Minibinder design against the SdpR repressor

The target is SdpR, a bacterial transcriptional repressor.

Target sequence: MAMKSANPTYDVYTAIADPTRRALLLRLSHEGERNVSELLEPFSISQPAVSKHLRILREAGLVRSRKKGRVRLYAVEASKLQEVHDWVSHFEKYWDDKLGALGEYLDKQKNSKRKT

The starting design is a helical minibinder of 75 residues: SMSPREKTLLYLILAKIAVKRAKEYFDEDGGDVEEARERLREALKDHPPALDFALIFLDAMVERRRRRRDDDDDQ

A model of the two together, with the target as the first chain:
């Protein structure tokens, strides 16, 4: 038994570094509550593997679950996503010079100058 | 070269900036969430992990706004 008293945001970074877990989060954020069977269909991995990913996401606070009848429904934890979003700003100055070009790119994209 | 953790943080920061911009299109009456998604896809096409995060953040904001609209003026 290894209990990490690490920063919860650090656990979030580990949880979302995996592309399968990002895909699960994206589906839940876009489609709303889903059970494991519904989340399984587009993936080529086993149901135990999807359940393990969901457990990792739940332990990181990124999803929550509730029972509805015989099935368990999963949903994104919106407050945690907002917390992660806000917390990231504490690191913006650390990466400021490397992100400036992308920020200008996004500004140009909004104003239709992206093509130049 | 950046560590995987530093890359993840960079992608989150890029996503935050992109979503902040896309929020302007969604916050206005009649804002088109699908147009915001399209703009995010174009803006972040070279950074797929950042696009993933941006779309996740956008959907969470949309869900929160629907809940506020349903819940009332709790003050």
């Amino acid at each position: 038994m290894a209990m990490k008293s690490a920063n919860p945001t650090y656990d979030v970074y580990t949880a979302i570094a995996d592309p399968t877990r990002r895909a699960l989060l994206l589906r839940l954020s876009h489609e709303g509550e889903r059970n494991v069977s519904e989340l399984l269909e587009p993936f080529s991995i086993s149901q135990p593997a999807v359940s393990k990913h969901l457990r990792i996401l739940r332990e990181a606070g990124l999803v929550r679950s509730r029972k509805k009848g015989r099935v368990r429904l999963y949903a994104v934890e919106a407050s945690k996503l907002q917390e992660v979003h806000d917390w990231v700003s504490h690191f913006e100055k650390y990466w400021d010079d490397k992100l400036g070009a992308l920020g200008e790119y996004l500004d140009k994209q909004k104003n239709s100058k992206r093509k130049t | 070269s950046m560590s995987p953790r530093e890359k993840t943080l960079l992608y989150l920061i890029l996503a935050k900036i992109a979503v902040k911009r896309a929020k302007e299109y969604f916050d206005e009456d009649g804002g088109d969430v699908e147009e915001a998604r399209e703009r995010l896809r174009e803006a972040l096409k070279d950074h797929p992990p950042a696009l993933d995060f941006a779309l996740i953040f956008l959907d969470a904001m949309v869900e929160r706004r629907r809940r506020r609209r349903d819940d009332d003026d709790d003050q």

The site is largely helical. Binder helix 1 lies along a hydrophobic stretch that includes target Y13, I16, V88, F91, W95 and L99, with E92 alongside. Binder helix 3 covers target R22, L25, L26, S29, L81 and H85. All structures and effects described here come from computation, not experiment. Each step mutates the binder and is compared with the baseline, the best design up to that point.

Step 1 is R21N/A43V, and predicted affinity drops sharply. Neither position, in binder helices 1 and 2, has a steady target contact beforehand, and the variant cannot be placed reliably. The contacts do not explain the loss.

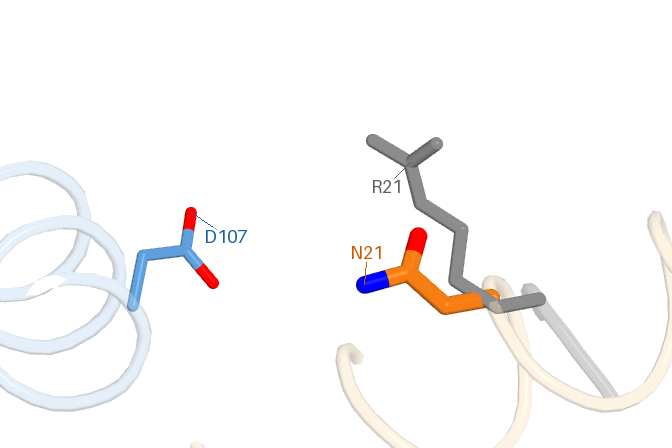
R21N near target D107, with the old side chain gray, the new one orange and target residues blue. These views use one predicted model apiece and draw its polar contacts as dashes; the text counts only contacts that most of the models share.

In step 2, the L12Y variant looks like a far worse binder in the model. Binder L12, in helix 1, sits among target Y13, I16, V84 and V88, and with tyrosine no dependable pose emerges. This hydrophobic pocket probably suits a large ring with a polar tip poorly.

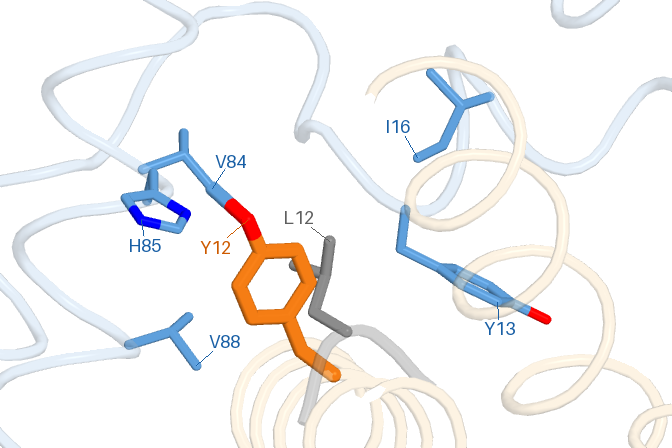
L12Y with target Y13, I16, V84, H85 and V88.

With T8L/L12W in step 3, predicted association is strongly disfavored. Both original residues contact target Y13 and I16, and enlarging them leaves the binding mode uncertain. Crowding at binder position 12 would fit the previous step, though T8L may contribute.

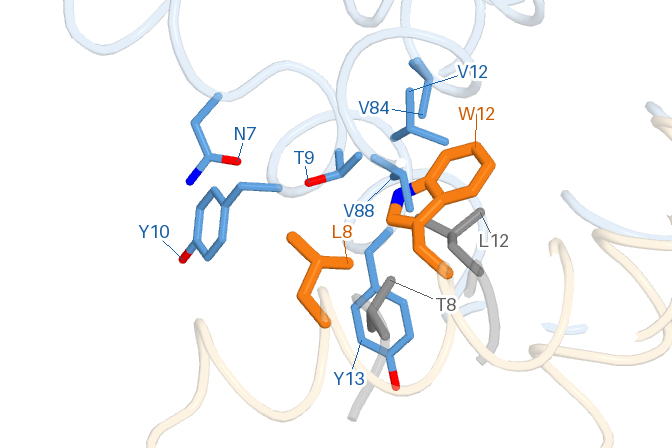
T8L/L12W with target residues including V12, Y13, V84 and V88.

In step 4, M2L/A22Y/H47R/D59N renders the binder more potent in prediction. Binder loop position 47, previously without steady contact, now forms a salt bridge with target D107 and a hydrogen bond to the G103 backbone. Binder N59 keeps the hydrogen bond to target S29 but loses contact with H30. Binder L2 only grazes target Y105, and binder Y22 makes no lasting contact. The arginine is a plausible contributor but is not isolated here. All four mutations enter the baseline.

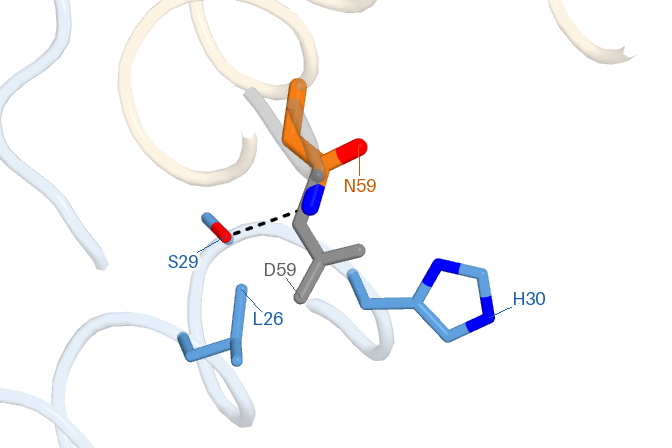
D59N with target L26, S29 and H30.

Step 5 evaluates Y11R, which is predicted to bind more weakly than the baseline. The helix 1 tyrosine rests against target L106, whereas arginine finds no steady partner. A charged, flexible chain is presumably a poor substitute for a ring beside leucine.

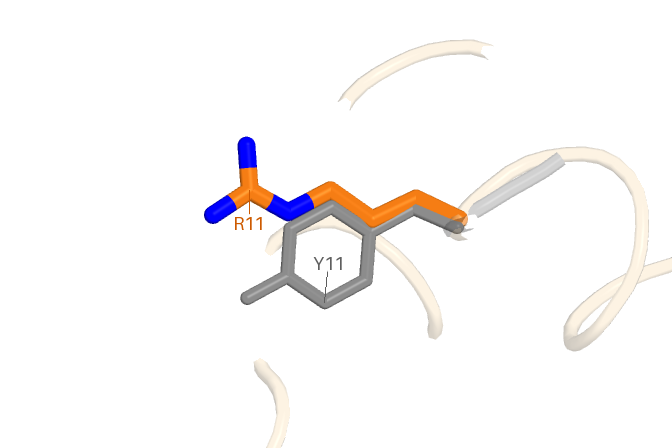
Y11R, with the old binder laid onto the new pose and no target residue near enough to draw.

In step 6, it seems from the model that I17F is unfavorable to binding. The helix 1 isoleucine touches target E92 and L99, while phenylalanine keeps only L99. A rigid ring may fit badly beside the acidic edge of the site.

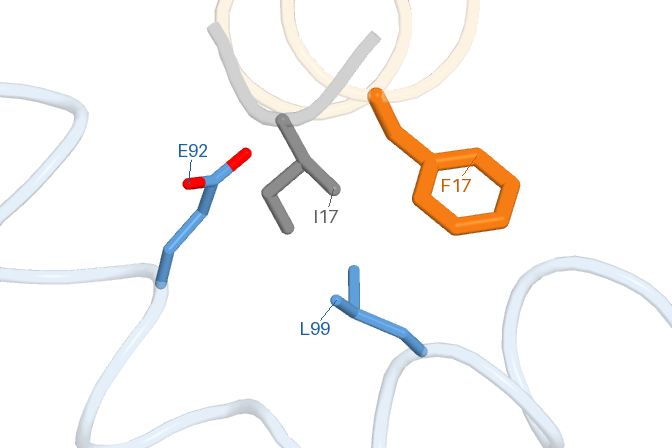
I17F with target E92 and L99.

Step 7 is R47L, and predicted affinity goes down. Leucine can supply neither the salt bridge to target D107 nor the hydrogen bond to G103, and the position loses steady contact. This suggests that the arginine's polar interactions are useful in this baseline.

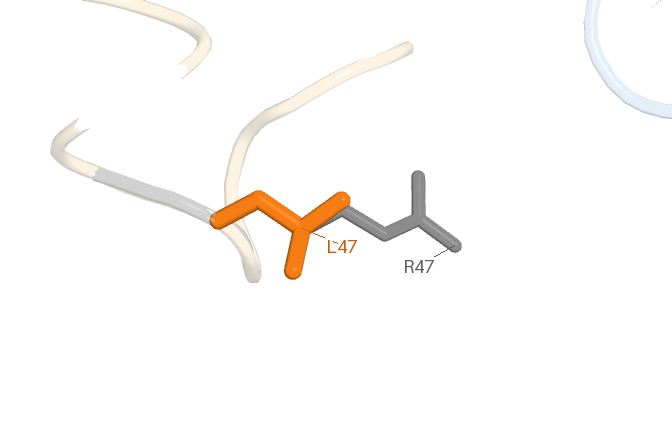
R47L, with the old binder laid onto the new pose and no target residue near enough to draw.

In step 8, the K16R/I17K variant looks like a better binder in the model. Binder R16 keeps the lysine's salt bridge to target E92 and its packing on H85, V88 and S89, and adds a hydrogen bond to the H85 backbone. Binder K17 stays against target E92 but leaves L99. Arginine's extra hydrogen-bond donors and the added positive charge plausibly suit this edge, though their shares cannot be separated. Both are kept.

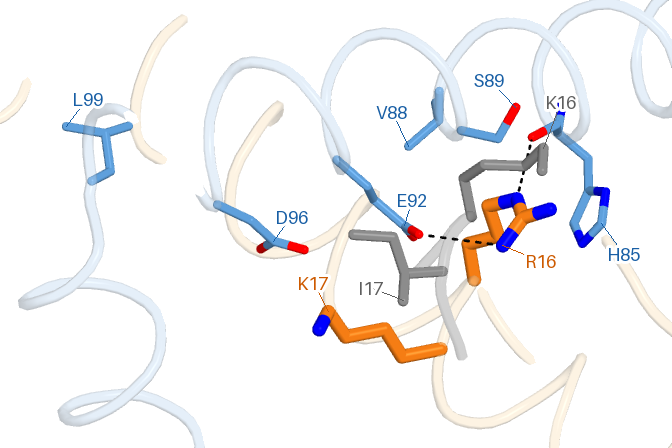
K16R/I17K with target H85, V88, S89, E92, D96 and L99.

With L9Q/I13V in step 9, predicted association is favored over the baseline. Binder Q9 retains the leucine's contact with target F91, adds Y13 and W95, and hydrogen-bonds to W95. Binder position 13, which in the baseline touches only target V88, now also reaches F91, E92 and W95. The smaller valine may let helix 1 settle closer while glutamine supplies a polar anchor among the aromatics. The pair is carried forward.

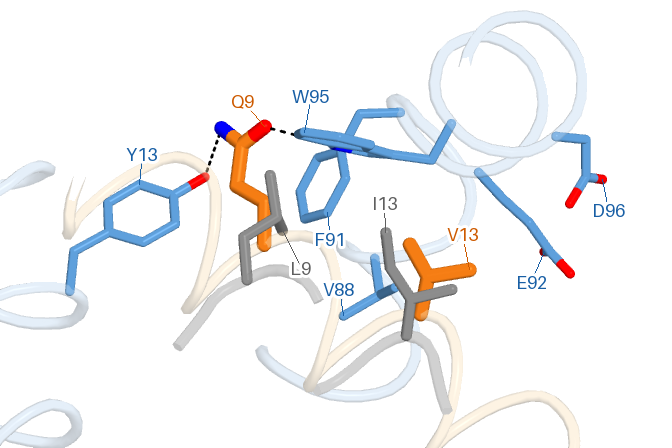
L9Q/I13V with target Y13, V88, F91, E92, W95 and D96.

In step 10, E6M/R16M/K17R/N59E renders the binder less potent in prediction. Binder M16 still packs but loses the salt bridge to target E92 and the hydrogen bond to H85. Binder R17 preserves the lysine's bridges to target E92 and D96, binder E59 trades a hydrogen bond to target S29 for one to H30, and binder position 6 leaves target W95. The pose also shifts, so the lost arginine is only one suspect.

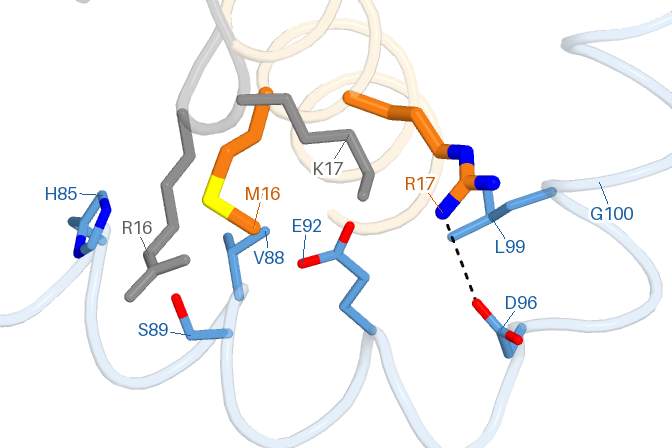
R16M/K17R with target residues including H85, E92, D96 and L99.

Step 11 evaluates L10F/R16W, which is predicted to bind far more weakly. Binder F10 gives up target W95 for L102 and L106 while keeping L99. Binder W16 hydrogen-bonds to target H85 but cannot form the E92 salt bridge. Binder L2 and E6 also leave target W95, and binder Q9 loses its hydrogen bond there. The new hydrophobic contacts apparently do not make up for these losses.

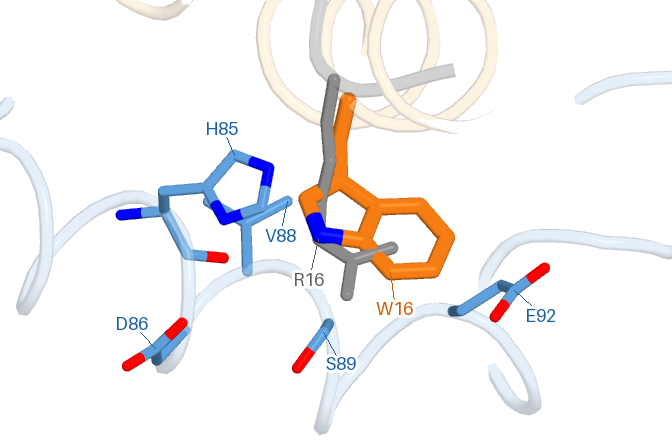
R16W with target H85, D86, V88, S89 and E92.

In step 12, it seems from the model that E6M/T8F is unfavorable to binding. Both side chains gain neighbors, with binder M6 adding target Y94 and binder F8 adding target A17. However, binder Q9 comes off target Y13 and binder L12 off target I16, so the added bulk may displace better packing nearby.

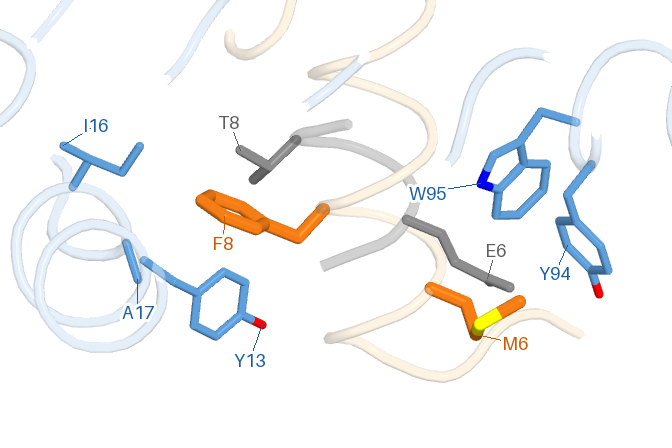
E6M/T8F with target Y13, I16, A17, Y94 and W95.

Step 13 is F53L, and predicted affinity goes up. This helix 3 position touches target I16 and R22 both before and after, so its own contacts do not explain the gain. Binder V13 and L14 pick up target L99, which hints that the smaller side chain lets helix 1 seat better. F53L joins the baseline.

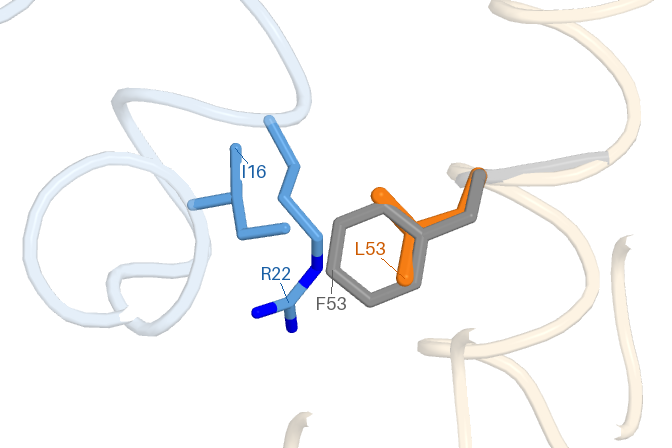
F53L with target I16 and R22, the old binder laid onto the new pose.

In step 14, the Q9P variant looks like a worse binder in the model. Proline keeps target Y13 but loses F91 and W95, including the hydrogen bond, and binder L2 and E6 leave W95 too. Proline also lacks a backbone NH and may distort helix 1.

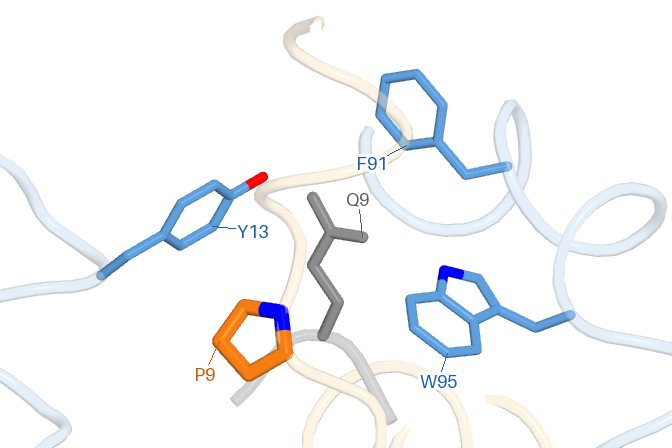
Q9P with target Y13, F91 and W95.

With F57L/M61S in step 15, predicted association is strongly disfavored. Binder F57 covers target V84 and H85, while leucine reaches only H85. Binder M61 lies against target Q82 and H85, and serine holds neither. Shrinking both residues probably leaves this face of helix 3 underpacked.

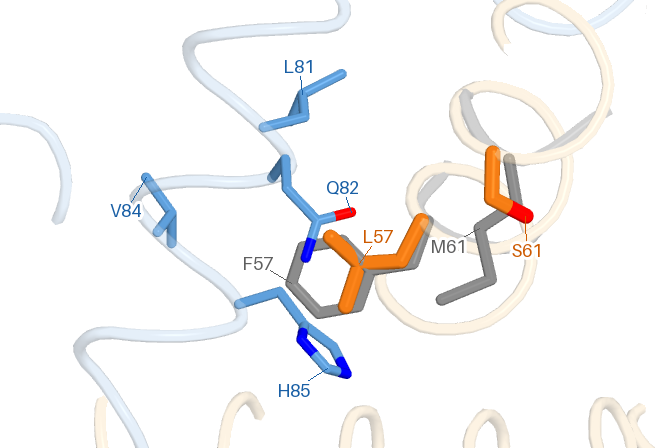
F57L/M61S with target L81, Q82, V84 and H85.

In step 16, R16K/E34Q/L53V/F57H renders the binder much less potent in prediction. Binder K16 keeps the salt bridge to target E92 but loses the H85 backbone hydrogen bond. Binder V53 leaves target R22 and only brushes I16, and the more polar binder H57 trades target V84 for L81. Binder position 34 stays clear of the target. Several interface positions change together, so none can be singled out.

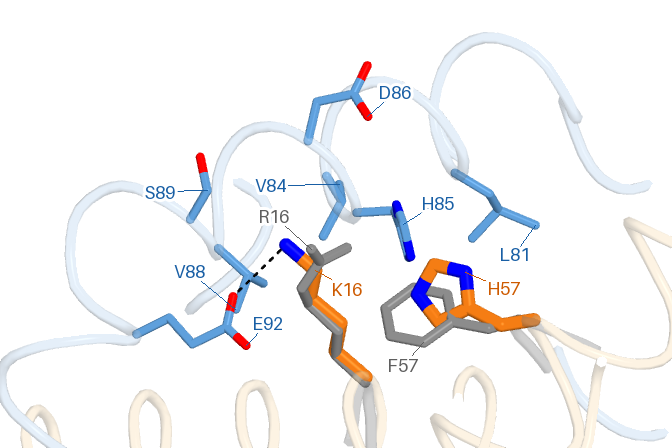
R16K/F57H with target residues including L81, V84, H85 and E92.

Step 17 evaluates T8V/A60V, which is predicted to bind about as strongly as the baseline. Binder V8 adds target A17 to the threonine's contacts with Y13 and I16, and binder V60 touches target A78 and L81 just as alanine does. Both positions appear to accept valine, but neither mutation is kept.

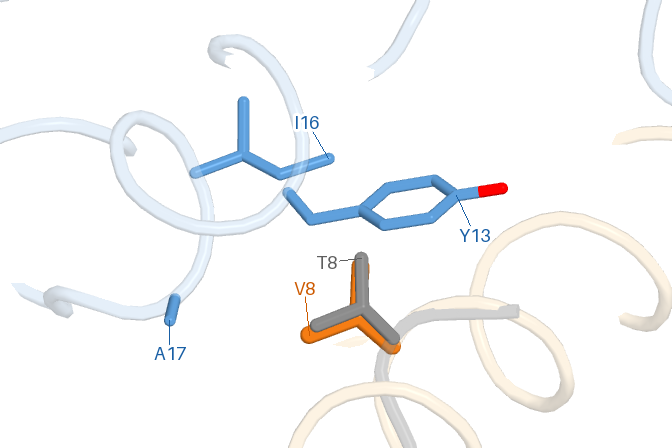
T8V with target Y13, I16 and A17.

In step 18, it seems from the model that T8V/Y25R is inconsequential for binding. Binder V8 again adds target A17, and binder position 25 has no steady contact as either residue. Valine is close to threonine in shape, and the hydroxyl looks dispensable. The baseline stands.

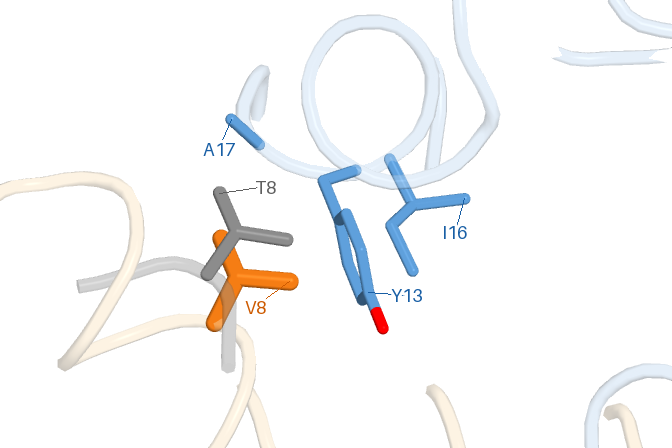
T8V beside target Y13, I16 and A17.

Step 19 tries L12Y on the current baseline, and predicted affinity drops sharply. This time a pose is obtained, with the tyrosine retaining target Y13, I16 and V88 and adding F91. Around it, binder T8 loses target I16, binder Q9 loses target Y13, and binder R5 loses its salt bridge to target D11. The ring seems to pry its neighbors away.

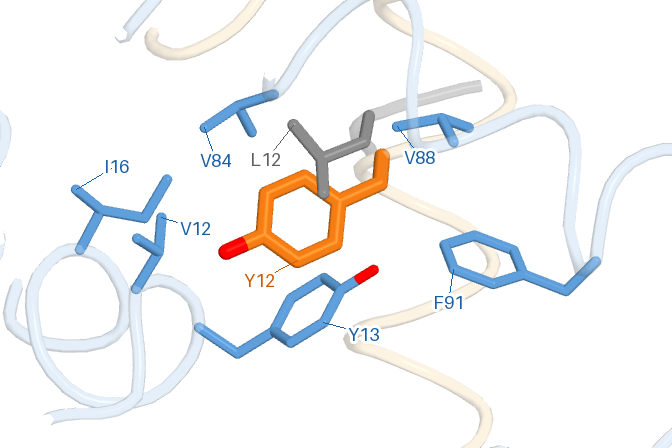
L12Y with target V12, Y13, I16, V84, V88 and F91.

The best design overall comes from step 13 and carries M2L/L9Q/I13V/K16R/I17K/A22Y/H47R/F53L/D59N. It is predicted to bind far better than the start, with a confidently modelled interface.

Final sequence: SLSPREKTQLYLVLARKAVKRYKEYFDEDGGDVEEARERLREALKDRPPALDLALIFLNAMVERRRRRRDDDDDQ

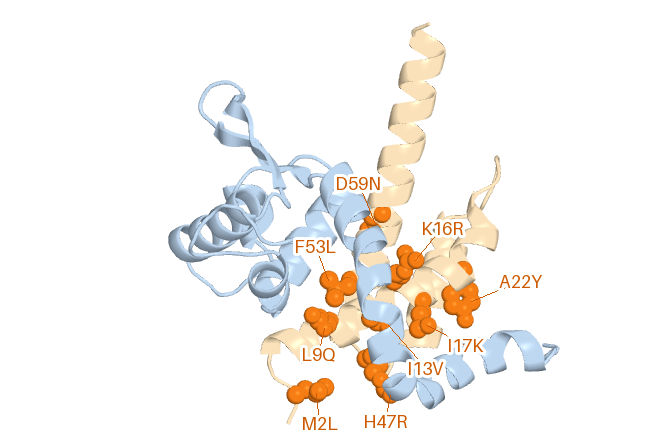
The final complex, with the target pale blue, the binder pale orange and side chains that differ from the start as orange spheres.

On helix 1, the predictions favor moderate side chains over the hydrophobic stretch: leucine at binder position 12 against target Y13, I16 and V88, threonine or valine at 8, and glutamine at 9 paired with valine at 13 near target F91 and W95. At the acidic edge, they favor binder R16 with K17, which reach target E92, D96 and the H85 backbone. Arginine is also preferred to leucine at binder position 47, although in the final model it is binder R21 that pairs with target D107.

On helix 3, they favor leucine at binder position 53 against target I16 and R22, and the large hydrophobic pair of binder F57 and M61 around target H85. Binder D52 pairs with target R22 and binder I56 packs on target L25, L26 and L81, but neither is varied here. The predictions argue against aromatics at binder positions 12 and 17, proline at 9, arginine at 11, and combinations that remove R16 or shrink 57 and 61. Added bulk tends to fare poorly when it costs neighboring residues their hold on target Y13, I16 or W95.